# Substitutions in an antibody Fv against a PIN family toxin

The starting design is an antibody Fv modelled against a largely helical face of a bacterial protein, the putative PIN family toxin component of a toxin-antitoxin system.

Target sequence: MAKIVIDANVLISAAYGGVPLDAVSRAFSTGEVFLSPSVIEEIDATIRRLSSKIGEEKTGYLLTLWKRFQSHCTILLPREKAAICRDPKDDAYLHLCIAARADFLVTGDKDLLAVHPGSVAVLPVGLKIVTPRRFLELPRNR

Starting design: VH: EVQLLESGGGLVQPGGSLRLSCAASGFTVSSADMNWVRQAPGKGLEWVSSISNSGNSTYYADSVKGRFTISRDNSKNTLYLQMNSLRAEDTAVYYCAGEMIGKLHEVWGQGTTVTVSS VL: DIQMTQSPSSLSASVGDRVTITCRSSQRGYYVFNWYQQKPGKAPKLLIFVAIPLQSGVPSRFRGSGSETDFTLTISGLQPEDSATYYCQQEYLYTATFGGGTKVEIK

Folding the sequences together gives this model.
């Protein structure tokens, strides 16, 4: 089974359907999805910032989905704290990838997509940092 | 090992009261959203009440609102359901359930039986 | 006041059969849908959340699908251990509504 990390914006976008939902659905059906306390904190903060903009009904749905998502992920506490990206919040995803020995990081963030795993010695061998669409174009593996 | 164990069920007359307890082990009740779900004999599942992991927000089904009170005691790691003004239609097996972080997804107790009969 | 209409209320099928259970919500809205299995004398067990199948602990013969108000559970290649009652559930924040249940019996 593939080991998968998904960034906050992909998870939140999945609440609105489309390619992000398809990617999240494939991740749970074909692999193991991971979280860390730092990533959970980032997602919580992002939902709070959105609540005034998207209204009560959609916020409640997003929180309901997020609750269920957390209960189906494996929680890890990364030991690696190396600075890799310009933005420290992006490093939290890479630290989680190290702890999980992840095969995929699914993200739309250009700073994360620009990281070449082969050039960063601490990252897992074979880690692919891909968009939701690119993730869906890859062959299904079990 | 993660477990939930309900107790406090029994036979009670209409208009009476009971307090159900749900003891948690292997996790803390304040780290989970906790629920009561009931099942009348030969019938389906009915959600009764919920309490959030933080902030002590409580929620009730219309059929029990005003009569039942969900609460928890973190020092005893126990969830409660205070049931007042009991009616015959409250007769059921009462389950407690928690939505857990991680791969457990959710945990259910084995249930405790409440019978409301004159 | 959300109602969940689940059908059929019961069915009887043979090992190896494909069975489909349907659930319809009375309200359009942003709700999370789940499927539960309950065997006699046991507490319910979550099978499928958010129409996304659980990867581990749930056999691949169970599949959920649907959107908005209409949801299905399909069991392909029915097995003797699948004899149970199945419930759909709709949730929003901390509240939930269950369907009436579908009892599946094996011939």
């Amino acid at each position: 089974m593939a080991k998968i990390v998904i960034d906050a914006n992909v998870l939140i976008s999945a609440a609105y359907g489309g390619v992000p939902l398809d990617a999240v659905s494939r991740a749970f059906s074909t692999g193991e999805v991971f979280l860390s306390p730092s990533v959970i904190e980032e997602i919580d903060a992002t939902i709070r910032r959105l609540s005034s903009k998207i209204g009560e009904e959609k916020t409640g749905y997003l929180l309901t989905l997020w609750k269920r998502f957390q209960s189906h992920c494996t929680i890890l506490l990364p030991r690696e704290k190396a600075a890799i990206c310009r933005d420290p919040k992006d490093d939290a995803y890479l630290h989680l990838c190290i702890a999980a020995r992840a095969d995929f990081l699914v993200t739309g963030d250009k700073d994360l997509l620009a990281v070449h795993p082969g050039s960063v010695a601490v990252l897992p061998v074979g880690l692919k940092i891909v968009t939701p669409r690119r993730f869906l174009e890859l062959p299904r593996n079990r | 090992e993660v477990q939930l164990l309900e107790s406090g069920g029994g036979l009670v007359q209409p208009g009476g009261s009971l307090r159900l307890s749900c003891a948690a082990s292997g996790f803390t009740v304040s780290s989970a959203d906790m629920n009561w779900v009931r099942q009348a004999p030969g019938k389906g599942l009915e959600w009764v009440s919920s309490i959030s992991n933080s902030g002590n927000s409580t929620y009730y089904a219309d059929s029990v609102k005003g009569r039942f009170t969900i609460s928890r005691d973190n020092s005893k790691n126990t969830l409660y359901l205070q049931m007042n003004s009991l009616r015959a239609e409250d007769t059921a097996v009462y389950y407690c359930a928690g939505e857990m972080i991680g791969k457990l997804h959710e945990v259910w107790g084995q249930g405790t039986t409440v019978t409301v009969s004159s | 006041d959300i109602q969940m209409t689940q059908s059929p209320s019961s069915l009887s099928a043979s090992v190896g059969d494909r069975v489909t259970i349907t659930c319809r919500s009375s309200q359009r809205g942003y709700y999370v849908f789940n499927w539960y299995q309950q065997k006699p004398g046991k507490a319910p067990k979550l099978l499928i959340f958010v129409a996304i199948p659980l990867q581990s602990g749930v056999p691949s013969r169970f599949r959920g699908s649907g959107s908005e108000t209409d949801f299905t559970l399909t069991i392909s290649g029915l097995q003797p251990e699948d004899s149970a009652t199945y419930y759909c559930q709709q949730e929003y924040l901390y509240t939930a509504t269950f369907g009436g249940g579908t009892k599946v019996e094996i011939k």

Binder residues are marked HC (heavy chain) or LC (light chain) and numbered sequentially along each chain. Unmarked residues belong to the target.

The LC loops lie along the target helix running from E56 to H72, with CDR-L2 also reaching S25 and F28. HC E99, HC E106 and LC E91 form salt bridges with R68, while HC D33 pairs with K67 and HC K103 with E32.

All structures and binding outcomes here are computational estimates, not measurements. Each variant is compared with the parent sequence, the best design up to that point.

## LC Y92V

LC Y92, in CDR-L3, packs against E57, G60 and Y61 and hydrogen-bonds to the backbone of E56 and E57. With valine in its place, predicted affinity falls sharply. Valine only grazes T64, and hydrogen bonds from HC H105 to S71 and LC L93 to K67 also disappear. It probably lacks the reach and hydroxyl needed to hold this end of the helix.

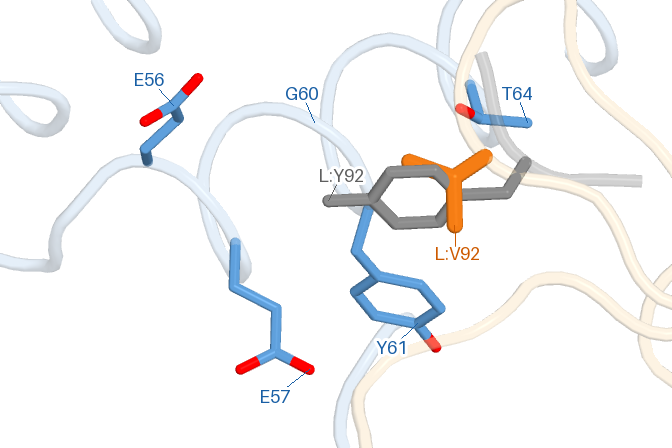
LC Y92V, with the old side chain gray, the new one orange, and target E56, E57, G60, Y61 and T64 blue. Throughout, dashed lines are the polar contacts of just the one model drawn; some don't hold up in repeat predictions, and the text doesn't count them.

## LC Y31F

This substitution removes the hydroxyl from LC Y31, a CDR-L1 residue that brushes Y61. Predicted binding is essentially unchanged. Phenylalanine keeps the same faint contact, suggesting that the hydroxyl contributes little.

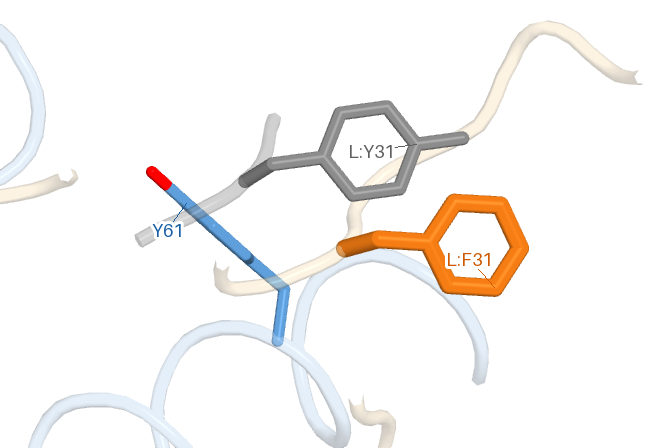
LC Y31F beside target Y61.

## LC L93G

Glycine replaces LC L93, which rests on G60 and L63 from CDR-L3 and hydrogen-bonds through its backbone to T64 and K67. Predicted binding is much weaker. The variant cannot be placed reliably on the target, so its contacts are unknown. Lost packing and a more flexible backbone are plausible causes.

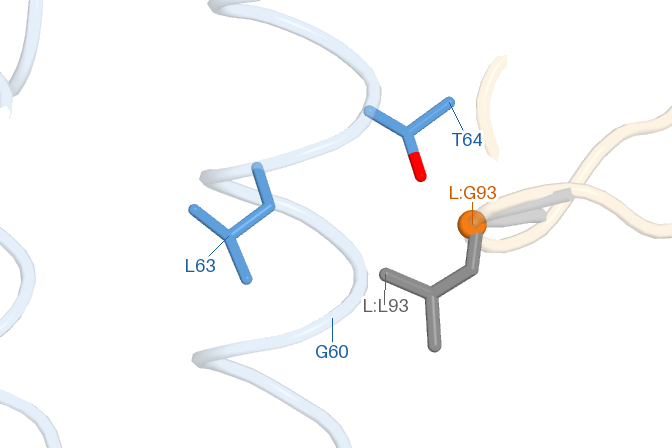
LC L93G with target G60, L63 and T64.

## LC Y94I

LC Y94, next along the loop and only lightly touching K67, becomes isoleucine. Predicted affinity holds about level. The new contact with K67 is equally marginal, so the aromatic ring appears dispensable.

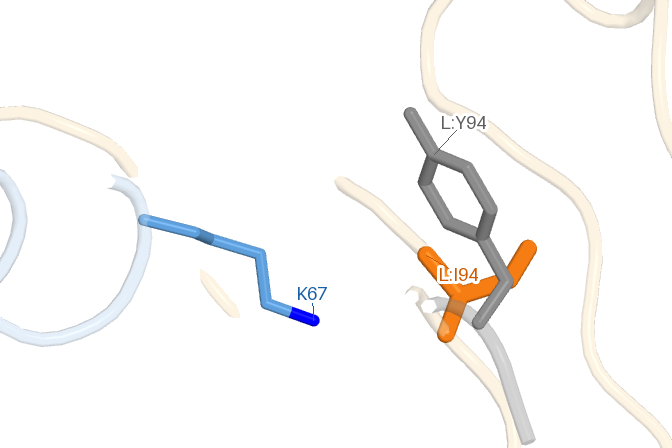
LC Y94I beside target K67.

## HC D33W

Tryptophan replaces HC D33, the CDR-H1 salt-bridge partner of K67. The result is a large fall in predicted affinity. No dependable model of the complex emerges, but tryptophan cannot pair with lysine as a carboxylate does, and its bulk may crowd the site.

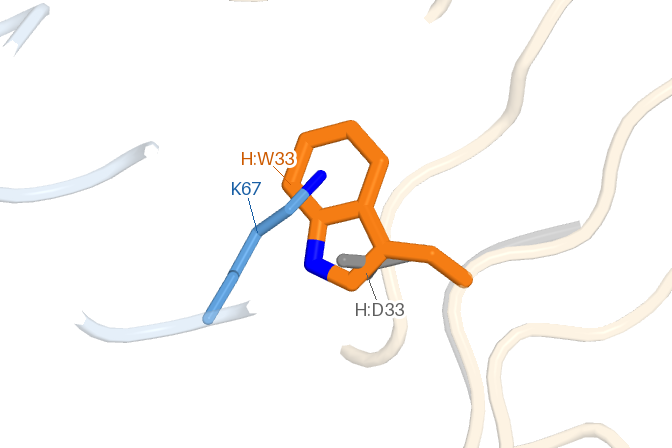
HC D33W near target K67, with the variant laid onto the earlier design's pose.

## LC L93W

Here LC L93, lying against G60 and L63, is enlarged to tryptophan. Predicted binding is weaker. Tryptophan retains the L63 contact and the backbone hydrogen bond to T64, but loses the G60 packing and the bond to K67. Taken with the glycine variant, this suggests that the site suits a medium-sized hydrophobic side chain.

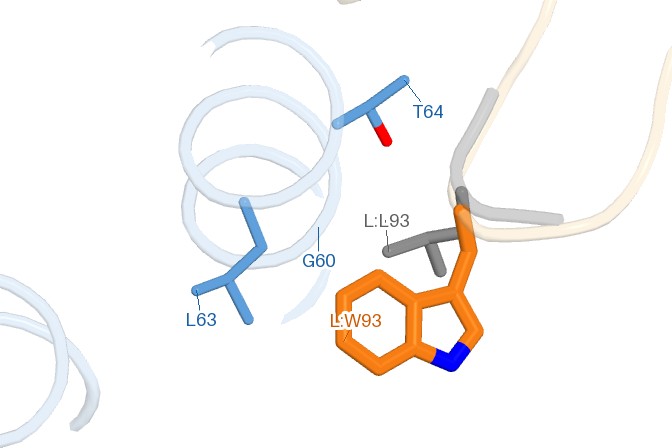
LC L93W with target G60, L63 and T64.

## LC F49Y

The framework residue LC F49 sits against F28, R68 and H72, and tyrosine adds a hydroxyl to its ring. Predicted affinity falls. The ring still meets R68 and H72 but leaves F28, perhaps because a polar tip is poorly accommodated beside that nonpolar residue.

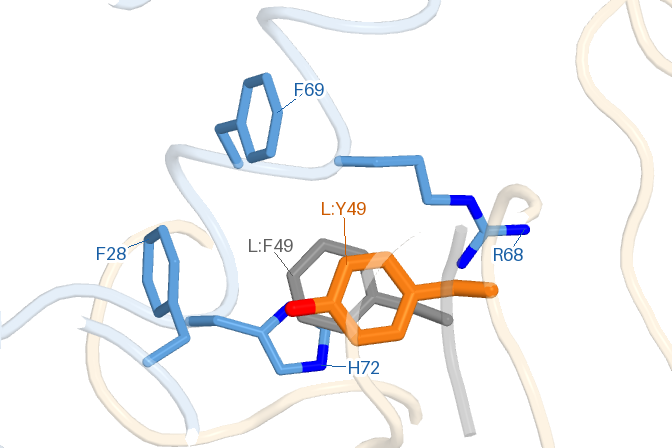
LC F49Y among target F28, R68, F69 and H72.

## LC P53S

Serine replaces LC P53, a CDR-L2 residue in glancing contact with S29. Predicted affinity rises, and this variant becomes the parent sequence.

Serine packs against S25 and hydrogen-bonds to it. New packing also appears between LC V50 and F69, LC I52 and L21, and HC I101 and Q70, although HC H105 loses its bond to S71. Exchanging a rigid ring for a small polar residue may both supply a hydrogen bond and let the loop settle against the target.

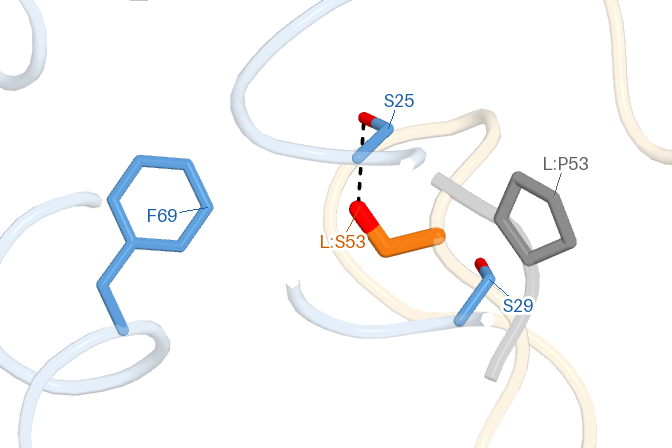
LC P53S with target S25, S29 and F69, the old binder laid onto the new pose.

## LC E91F

LC E91, in CDR-L3, packs against T64 and R68 and forms a salt bridge with the latter. With phenylalanine there, predicted binding is far weaker. The ring keeps only the T64 contact, and losses elsewhere include the hydrogen bond from LC Y36 to R68. The glutamate probably helps organize a polar network around the arginine.

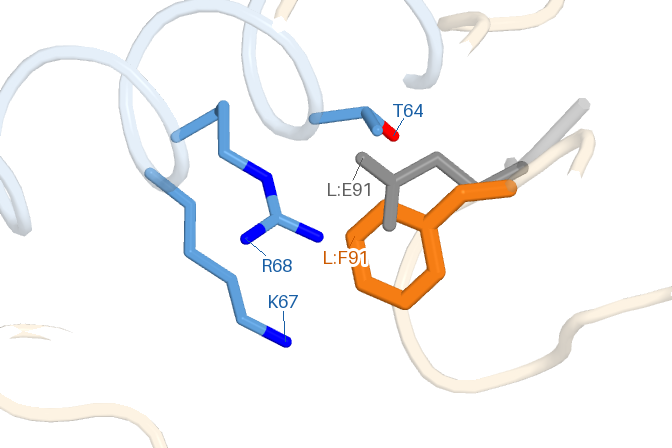
LC E91F with target T64, K67 and R68.

## LC Y92I

Isoleucine now replaces LC Y92, whose contacts span E56, E57, G60 and Y61. Predicted affinity falls steeply. Only the G60 packing survives at this position, and the hydrogen bonds to the target backbone are gone. As with valine, a branched aliphatic side chain seems unable to stand in for a long, hydroxyl-bearing ring.

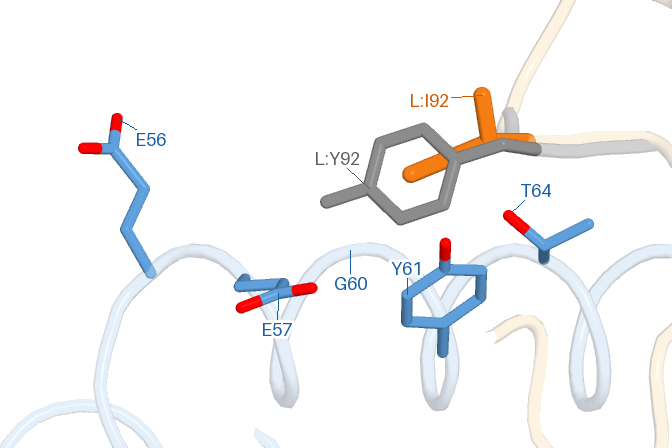
LC Y92I with target E56, E57, G60, Y61 and T64.

## HC E106D

HC E106, which pairs with R68 from CDR-H3, is shortened to aspartate. There is little change in predicted binding. Aspartate makes no persistent target contact, so this salt bridge appears expendable, possibly because R68 has other acidic partners.

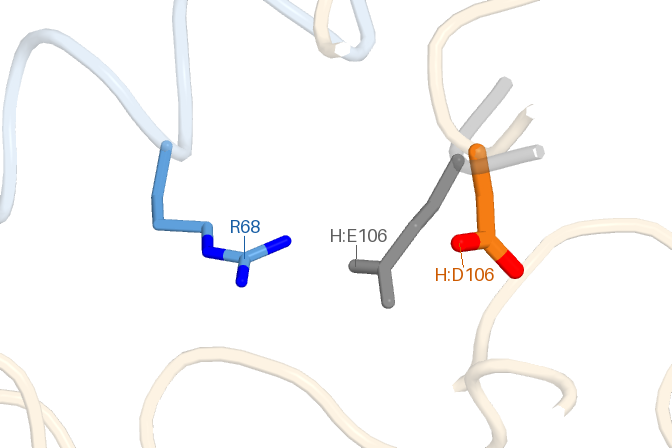
HC E106D near target R68.

## LC Y94W

In the current parent sequence, LC Y94 lies against K67. Substituting tryptophan leaves predicted affinity about the same. The larger ring merely skims K67, and together with the isoleucine variant this points to a tolerant position.

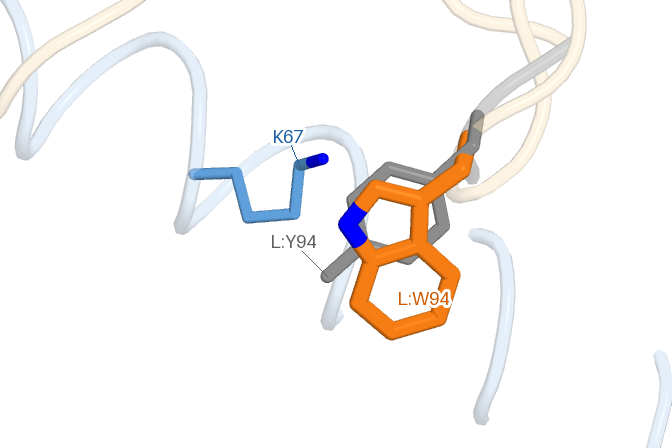
LC Y94W beside target K67.

## LC N34E

Glutamate replaces LC N34, a CDR-L1 residue just within reach of R68. Predicted binding weakens. The glutamate nevertheless packs against R68 and forms a salt bridge, while LC L54 loses its packing on S29. These contacts do not clearly explain the result. One possibility is that another acid among those around R68 costs more in repulsion and desolvation than it returns.

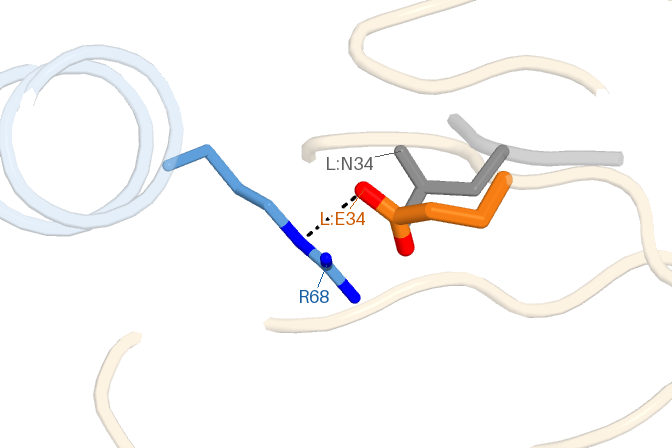
LC N34E beside target R68.

## HC G102I

HC G102, in CDR-H3, lightly contacts Q70, S71, H72, C73 and I75. When it becomes isoleucine, predicted affinity scarcely moves. The new side chain only brushes C73 and apparently finds no pocket to fill. Elsewhere, LC L54 loses its contacts with S29.

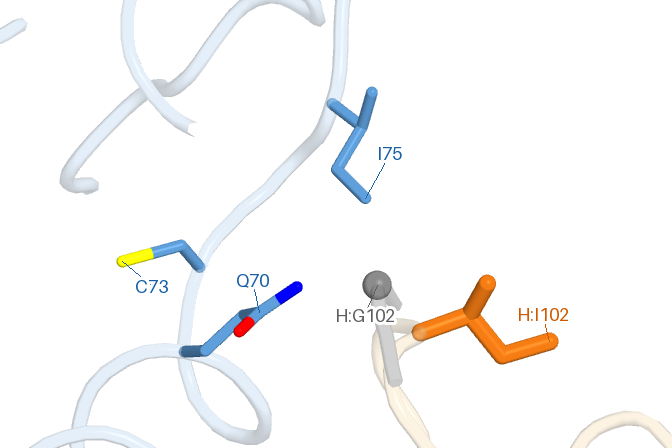
HC G102I with target Q70, C73 and I75.

## LC I52A

LC I52, packed against L21 and S25 from CDR-L2, is trimmed to alanine. Predicted binding is stronger, and the substitution is carried forward. Alanine makes only slight contact with S25 and S29, and LC S53 no longer packs on S25. The contacts do not account for the gain, though a smaller side chain might ease the fit of the loop.

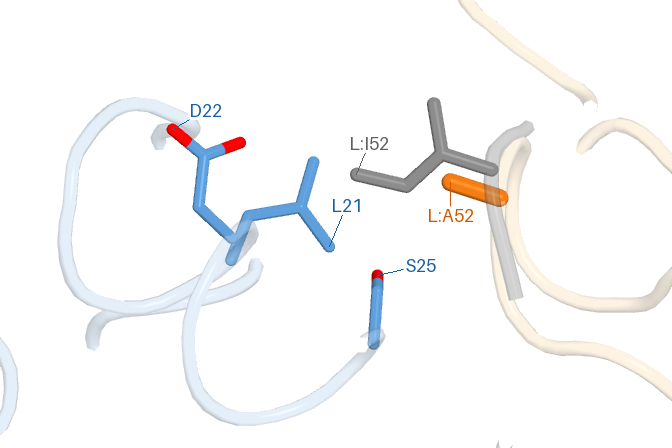
LC I52A with target L21, D22 and S25.

## LC P53S with LC I52A

The best design overall carries LC P53S and LC I52A. Its interface is modelled with confidence, and its predicted binding is much stronger than that of the starting design.

Final sequence: VH: EVQLLESGGGLVQPGGSLRLSCAASGFTVSSADMNWVRQAPGKGLEWVSSISNSGNSTYYADSVKGRFTISRDNSKNTLYLQMNSLRAEDTAVYYCAGEMIGKLHEVWGQGTTVTVSS VL: DIQMTQSPSSLSASVGDRVTITCRSSQRGYYVFNWYQQKPGKAPKLLIFVAASLQSGVPSRFRGSGSETDFTLTISGLQPEDSATYYCQQEYLYTATFGGGTKVEIK

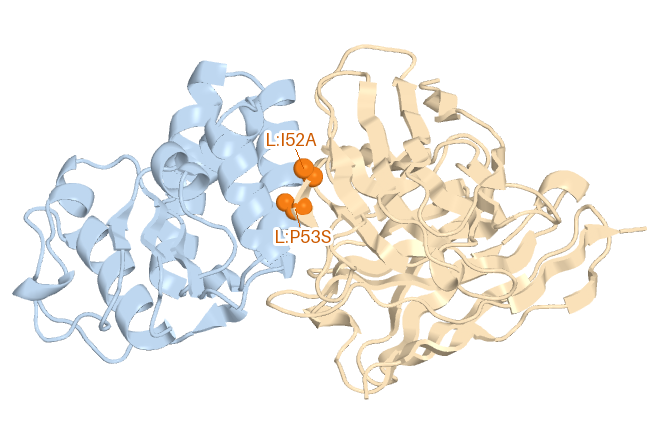
The final complex, with the target pale blue, the binder pale orange, and side chains that differ from the start as orange spheres.

## What the target wants from a binder

The predictions favor acidic side chains at HC D33 and LC E91, facing K67 and R68. Along the same helix, they favor tyrosine at LC 92 to reach the target backbone and leucine at LC 93 to cover G60 and L63. At LC 49, near F28, phenylalanine is preferred to tyrosine. In CDR-L2 the preference is for small residues, alanine at LC 52 and serine at LC 53. LC 31, LC 94, HC 102 and HC 106 tolerate the substitutions tried without clear benefit.

The predictions argue against bulky aromatics in place of the key acids, branched aliphatics at LC 92, either extreme of size at LC 93, and an extra acid at LC 34, even though it adds a salt bridge.